How a small binder meets the edge strand of a universal stress protein

The surface this binder covers is a mostly greasy patch on a universal stress protein from Myxococcaceae. At its centre is the exposed edge of a β-strand near the end of the chain. Helical residues flank it on both sides, and loops carrying basic residues, a histidine and a proline border it. The binder is a 65-residue minibinder that lays its own third strand along that edge and rests its second helix on the neighbouring ground. Every structure and every change in binding described here is a model's prediction; none of it has been observed in an experiment.

Target sequence: MGGGGRARRRHMKRILVGVDGSEPSDRAVELAAELAGPVKAQVTVAHVINPLAYPLDAYPAALVDPEVTAAVAQQERRVAEAVTSAAAERLRGKGLAVETLLLTGNPPLELAESAERGGFDLVAVGSNGKGALRRMLLGSTSDRLVRLSKRPVLVVH

Starting binder: MEYESVVERVEELSRDHGLEVRIEEETDDYVYITISNDSGGSVYLKMFPETRDELLSEIIEVFVR

In silico complex, binder last:
Amino acid sequence: MGGGGRARRRHMKRILVGVDGSEPSDRAVELAAELAGPVKAQVTVAHVINPLAYPLDAYPAALVDPEVTAAVAQQERRVAEAVTSAAAERLRGKGLAVETLLLTGNPPLELAESAERGGFDLVAVGSNGKGALRRMLLGSTSDRLVRLSKRPVLVVH
Amino acid sequence: MEYESVVERVEELSRDHGLEVRIEEETDDYVYITISNDSGGSVYLKMFPETRDELLSEIIEVFVR
């Protein structure tokens, strides 16, 4: 099978979408759906739980109590499940084959490694996460993902 | 060459659909581009030579719809 011309086996088959519930993230989900629909690509919606970004300032006791720290982690997991489930429901409502994936660690690194390990043809993310300036170029996660990824990356503004 | 194919396709679609494409960085291993339209929509895309033409075509088709 040559790489030239339009070989039928060159279609995108698997798309990884990183989500965090922000508007750019939602736009990335929608664009991934538009790419996946015509070619019947499978979409995996992923969220990376970052323990270093836990909102511990809202839970001062977590700084010194392992049981409170565990409760914060559990709550962050519930939030992550809600974010990925909401995106997956939107995509399934469009008739797409959708899976969800929760990762833990450094967000750009985990997304890049999952895309490579999972053989994804494209990784899509929003340009900025929650709290970032809307008109800025790339947020720290998207910028790092673009630099780290060995798979194609689509950053949606 | 792949560069010529991408440029020709971008110019055609840009002319017909009001797209703006800018090459942000290009190396032997990858290319980064920005694609934007008159409506203010924009994306940043990292591509690799092996899949560049097919991927770009599919993304542009969606973006101009």

In the modelled starting complex, the backbones of binder Ser42, Tyr44 and Lys46 hydrogen-bond to the backbones of target His157, Val155 and Val153. Between them, binder Val43 and Leu45 reach target Leu154. Binder Phe48 covers the loop from Lys150 to Pro152. From helix 2, Glu54, Leu55, Glu58, Ile59 and Val62 face the target, and Arg65 at the chain end forms a salt bridge with target Glu34. This design is the first template.

The first variant carries L45W and K46V, neighbouring mutations in strand 3. It is predicted to destabilize the complex badly, so the template stands. In the template, Leu45 contacts target Leu154, while the Lys46 side chain hydrogen-bonds to the backbone of Val146 and Ser149. The model finds no reliable placement for the variant. Valine cannot make lysine's side-chain hydrogen bonds, which may contribute, but the pair cannot be separated.

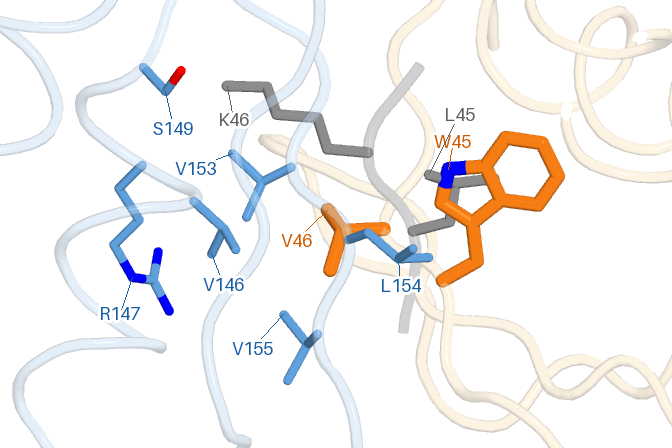
Close-up of L45W and K46V near target Val146, Ser149, Val153 and Leu154, with the old side chains in gray, the new ones in orange and the target's residues in blue. The close-ups each come from a single predicted structure, whose polar contacts are dashed; some don't hold up in repeat predictions, and the text doesn't count them.

The next variant has a single mutation, E54D, at the start of helix 2. It is predicted to be harmful, and the template is kept. Glu54 lies against target Arg10 and His11 and hydrogen-bonds to the backbone of His11. Asp54 keeps the charge but only grazes this stretch, and Leu55 and Ile59 lose their contacts with target Leu122 and Leu154. The likely reason is length: aspartate is one carbon shorter.

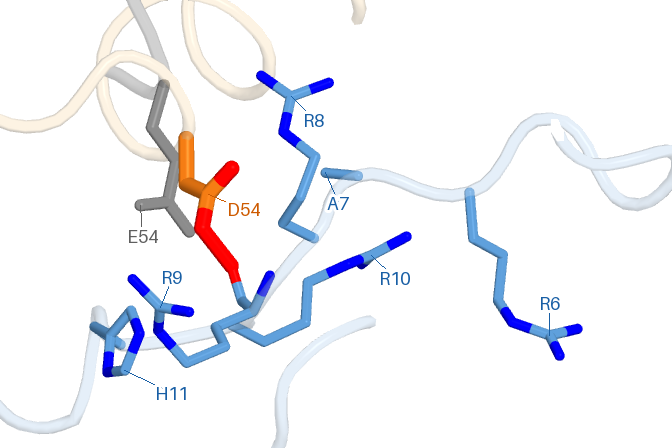
Close-up of E54D beside target Arg8, Arg10 and His11.

L45P in strand 3 is then paired with V62Y, near the end of helix 2. This variant underperforms by a wide margin in silico and is dropped. Val62 normally sits among target Leu31, Glu34 and Leu35, but here the model gives no dependable pose to compare. Proline fits poorly in a β-strand, so L45P may be part of the trouble; the effect of V62Y remains unknown.

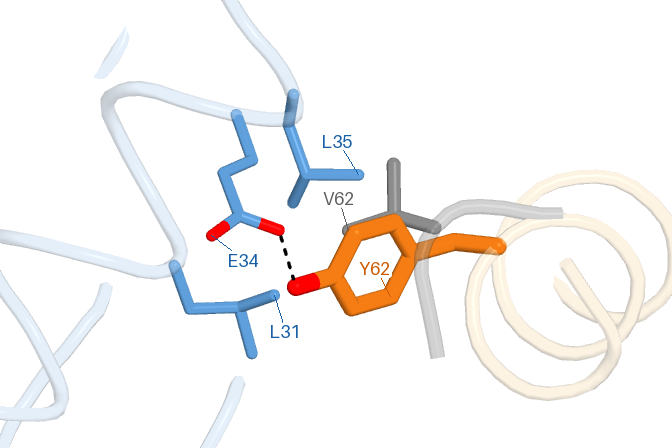
Close-up of V62Y beside target Leu31, Glu34 and Leu35.

Another pair joins F48L, in the loop after strand 3, with I59S in helix 2. Predicted binding is much weaker, and the template does not change. Phe48 spreads over target Lys150, Arg151 and Pro152, while Ile59 touches Leu35 and Leu154. The variant's pose is too uncertain to read. Both mutations remove hydrophobic surface, and serine adds polarity opposite two leucines, which plausibly hurts.

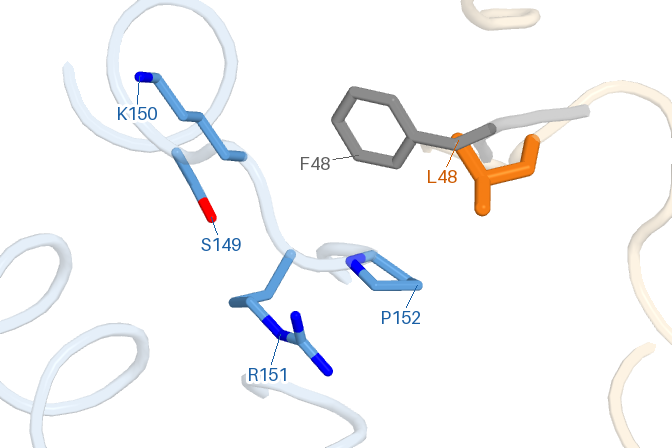
Close-up of F48L beside target Ser149, Lys150, Arg151 and Pro152.

R15E, in helix 1, and S57G, in helix 2, change two residues that have no steady contact with the target. The pair is predicted to be harmless, roughly level with the template, which is retained. Neither new residue gains a contact, though Glu58 loses its touch on target Met12. The small effect probably reflects how little either side chain takes part in the interface.

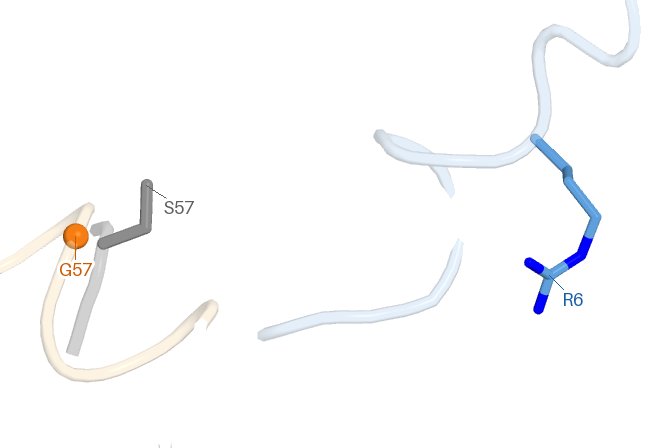
Close-up of S57G, with target Arg6 nearby.

L55G and E58Q both fall in helix 2. Together they are predicted to be severely harmful, and the template holds. Leu55 rests on target Leu122 and Pro152, whereas Gly55 has only a faint contact with Met12. Gln58 stays on Met12 and even gains a hydrogen bond to its backbone. The missing leucine side chain is therefore the likelier cause, although the variant does not isolate it.

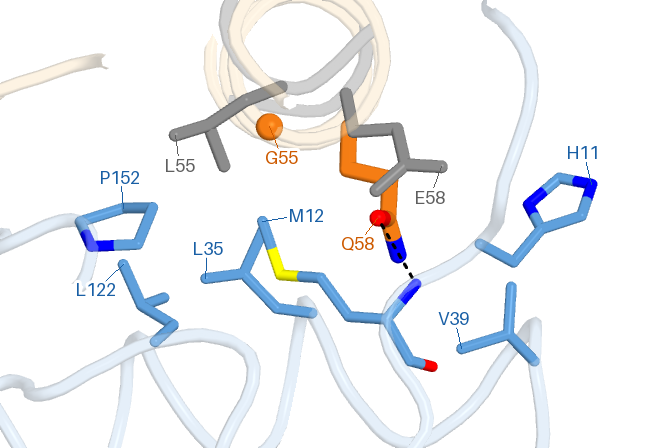
Close-up of L55G and E58Q beside target Met12, Leu122 and Pro152.

E58R reverses the charge at that same helix position, this time alone. In silico it performs about as well as the template, which is not replaced. Glu58 and Arg58 both lie against target Met12. Since methionine is uncharged, it may accept the carbon chain of either residue.

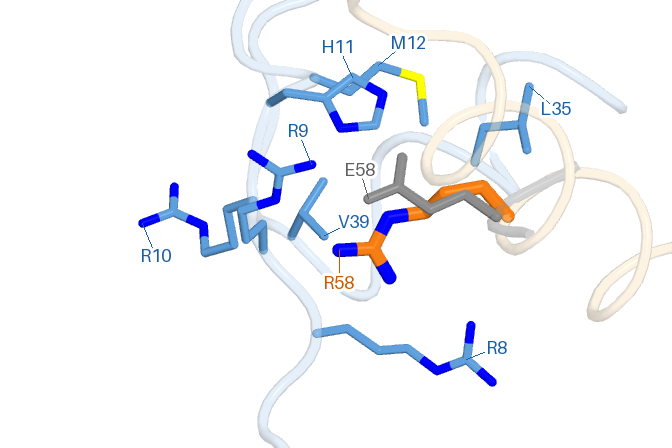
Close-up of E58R beside target His11 and Met12.

V43I and K46R are two conservative mutations in strand 3. Their combined effect is predicted to be strongly destabilizing, and the template remains. Ile43 swaps target Val156 for Leu31. Arg46 still hydrogen-bonds to backbone, now that of Val146 and Arg147, but its own backbone bond to Val153 is gone, as is Ser42's to His157. The whole binder shifts. Both new side chains are larger, so crowding is a possible cause.

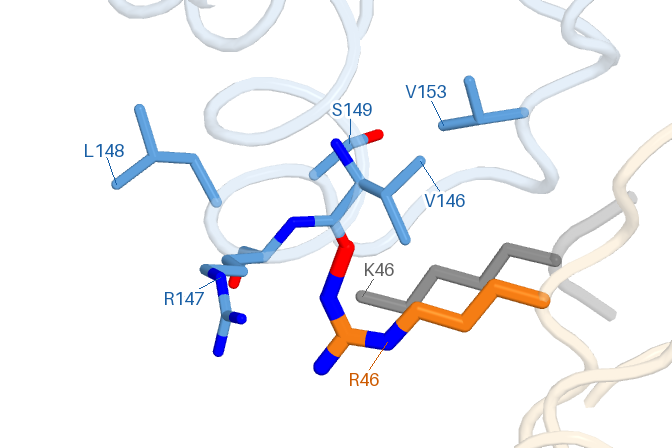
Close-up of K46R beside target Val146, Arg147, Ser149 and Val153.

L55I exchanges one greasy side chain in helix 2 for another with the same number of atoms. Predicted binding is weaker, and the variant is not carried forward. Ile55 contacts target Met12 instead of Leu122 and Pro152, while Tyr44 loses Val146 and Ile59 loses Leu154. Because size and polarity barely change, the different branching of isoleucine is the probable culprit.

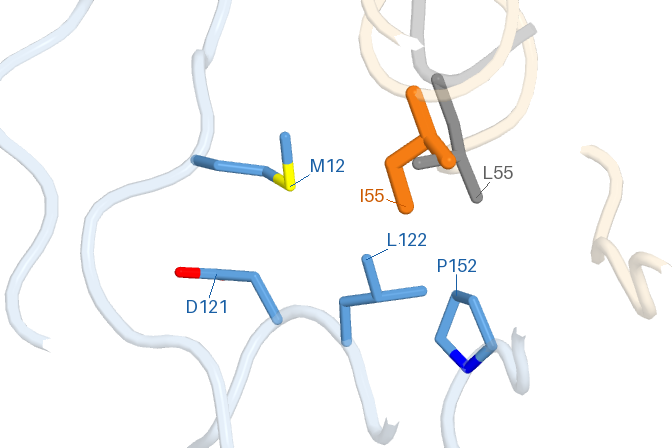
Close-up of L55I beside target Met12, Leu122 and Pro152.

V43I returns, now alongside L55V in helix 2. The variant is predicted to bind far less well, leaving the template in place. Ile43 keeps target Leu154 but loses Val156, and Val55 touches Met12 rather than Leu122 and Pro152. Elsewhere, Tyr44 trades Val146 for His157, and Ile59 trades Leu154 for Leu122. Valine may simply be too short at position 55, but V43I could share the blame.

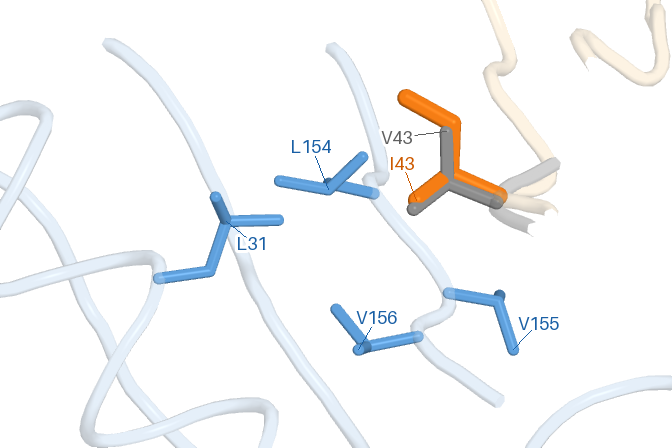
Close-up of V43I beside target Leu154 and Val156.

L45T in strand 3 comes together with L55F in helix 2. The complex is predicted to be greatly destabilized, so the template is unchanged. These leucines meet target Leu154 in one case and Leu122 with Pro152 in the other, but the model does not place the variant with any certainty. Threonine is smaller and more polar than leucine, which would suit Leu154 less well; whether the larger Phe55 also matters cannot be told.

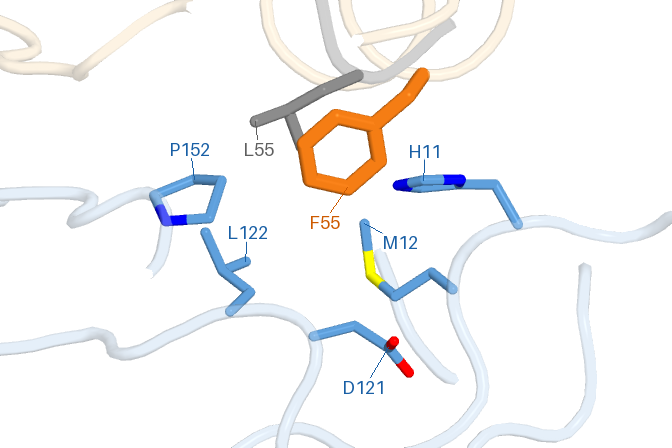
Close-up of L55F beside target Met12, Leu122 and Pro152.

L45Y and K46D again change neighbours in strand 3. This variant falls far behind the template in silico, and the template survives. No trustworthy pose emerges. Aspartate reverses lysine's charge and is much shorter, so it is unlikely to replace the side-chain hydrogen bonds to the backbone of target Val146 and Ser149. Tyr45 may add to the damage.

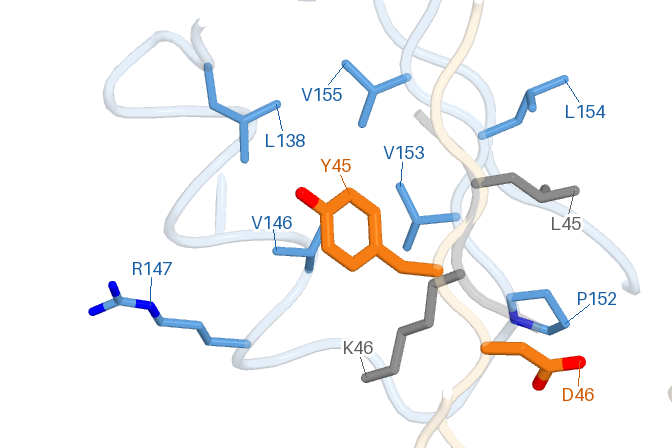
Close-up of L45Y and K46D beside target Val146, Val153 and Leu154.

V62P puts a proline near the end of helix 2. On its own it is predicted to be harmful, and it is not kept. Pro62 still touches target Leu31, Glu34 and Leu35, so the local contacts do not account for the loss. Farther along the helix, however, Leu55 loses Leu122 and Pro152, and Ile59 loses Leu35, while Glu58 gains contacts around His11 and Met12. Proline tends to disturb helices, which may explain the wider change.

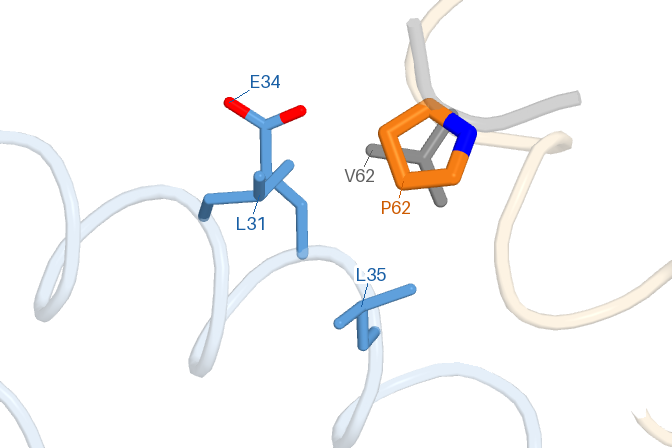
Close-up of V62P beside target Leu31, Glu34 and Leu35.

K46L, in strand 3, is joined by F48Y, in the loop that follows. The pair is predicted to weaken binding drastically, and the template stays as it is. The modelled position is again unreliable. Leucine cannot supply lysine's side-chain hydrogen bonds to the backbone of target Val146 and Ser149, a reasonable suspect. Tyr48 keeps an aromatic ring and adds a hydroxyl, but its own effect is hidden.

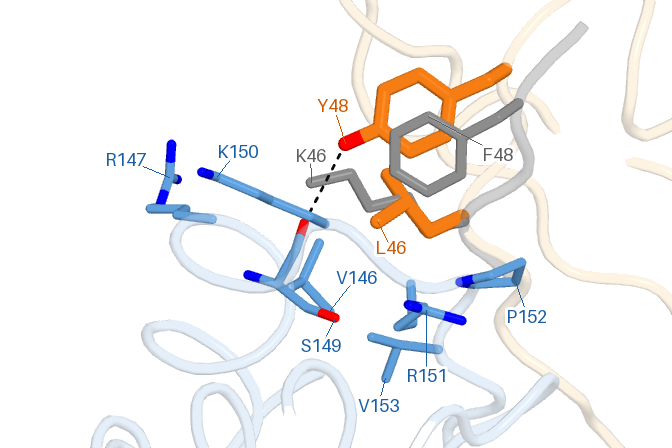
Close-up of K46L and F48Y beside target Val146, Ser149, Lys150, Arg151 and Pro152.

Y44E replaces an aromatic residue in the middle of strand 3 with an acidic one. It is predicted to stabilize the complex and becomes the new template. Tyr44 leans on target Leu138, Val146 and Val155. Glu44 gives up the first two but keeps Val155, including the backbone hydrogen bond, and gains both contact and a hydrogen bond with His157. That polar partner probably outweighs the like charge of nearby Asp143.

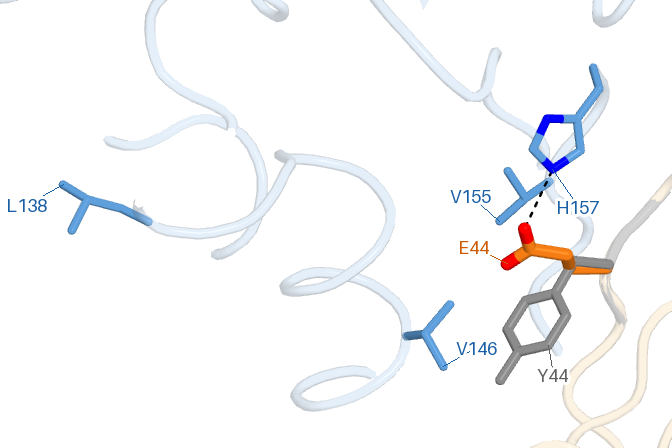
Close-up of Y44E beside target Leu138, Val146, Val155 and His157.

V43G, made on this Glu44 template, strips the side chain from the neighbouring strand position. Predicted binding is about the same, and the template is retained. Val43 touches target Leu154 and Val156, whereas Gly43 makes only marginal contact with the strand. Leu55 also loses Leu122, but Phe63 gains Leu31, which may offset part of the loss.

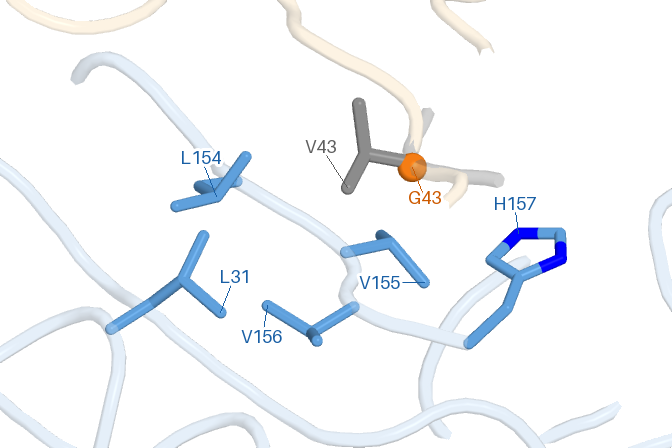
Close-up of V43G beside target Leu154, Val155, Val156 and His157.

E44V puts a small hydrophobic residue at position 44. The variant underperforms the template in silico and is set aside. Val44 keeps its backbone hydrogen bond and contact with target Val155, and it no longer places a negative charge near Asp143. It does, however, lose His157 altogether, and Arg65 loses its salt bridge with Glu34. The missing polar partner for His157 is the most likely reason.

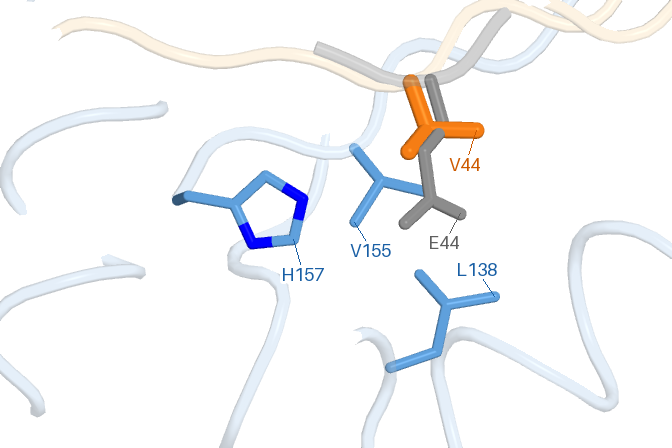
Close-up of E44V beside target Val155 and His157.

V7R, in helix 1, is combined with I59V in helix 2. Together they outperform the template in silico, and both are carried forward. Position 7 has no steady target contact before or after. Val59 keeps target Leu35 but gives up Leu154. The contacts do not explain the gain, and it cannot be assigned to either mutation.

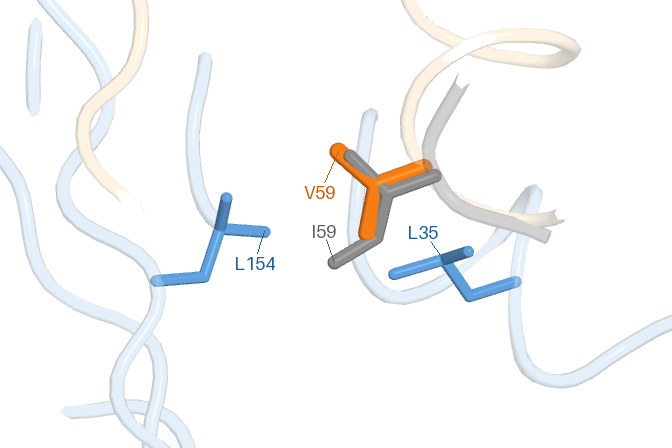
Close-up of I59V beside target Leu35 and Leu154.

M47A trims a strand 3 side chain that has no steady contact with the target. It is predicted to be harmless but no improvement, so the template keeps its methionine. Ala47 makes no contact either, though Val59 regains Leu154. Position 47 probably matters little because it does not take part directly.

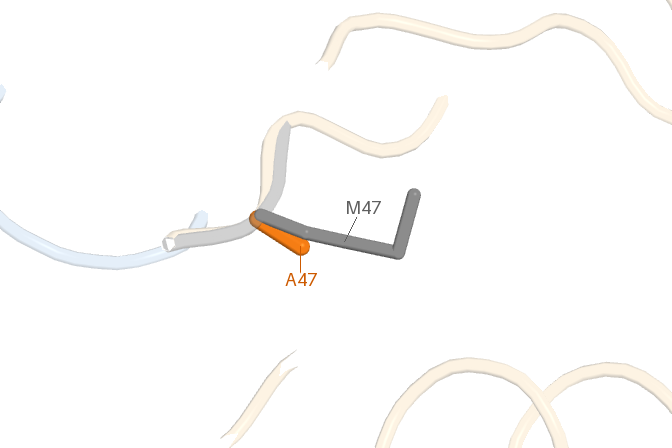
Close-up of M47A, with no target residue close enough to be drawn.

The best design overall is therefore the one carrying Y44E, V7R and I59V, and its predicted binding is far stronger than that of the starting binder.

Final binder: MEYESVRERVEELSRDHGLEVRIEEETDDYVYITISNDSGGSVELKMFPETRDELLSEVIEVFVR

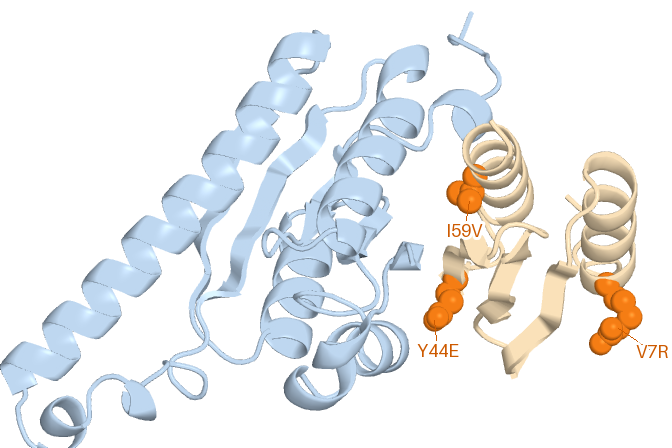
The whole final complex, with the target in pale blue, the binder in pale orange and the side chains that differ from the start as orange spheres.

What the predictions favor is a binder strand that pairs with the target's edge at Val153, Val155 and His157, held by binder positions 46, 44 and 42. Position 44 is best served by glutamate, which can also engage His157; tyrosine and valine both do less well. Position 46 appears to want lysine, whose side chain reaches the backbone of Val146 and Ser149, and position 45 appears to want leucine against Leu154. Position 48 seems to favor phenylalanine over the loop from Lys150 to Pro152. Replacements at these last three positions were always tested alongside another mutation, so their individual costs remain uncertain.

On helix 2, position 55 calls for leucine: even isoleucine alone is predicted to be harmful. Position 54 needs the length of glutamate near His11, not just its charge. Position 62 suits valine among Leu31, Glu34 and Leu35, and proline is best avoided there. Valine at position 59 belongs to the best design, but its benefit is not separated from that of Arg7. Position 43 tolerates glycine, while isoleucine there appears only in two strongly harmful pairs. Position 58 accepts either charge, and position 47 can be trimmed without a clear predicted cost. The sound course is to protect the strand pairing and the leucine contacts, and to explore first at positions that barely meet the target.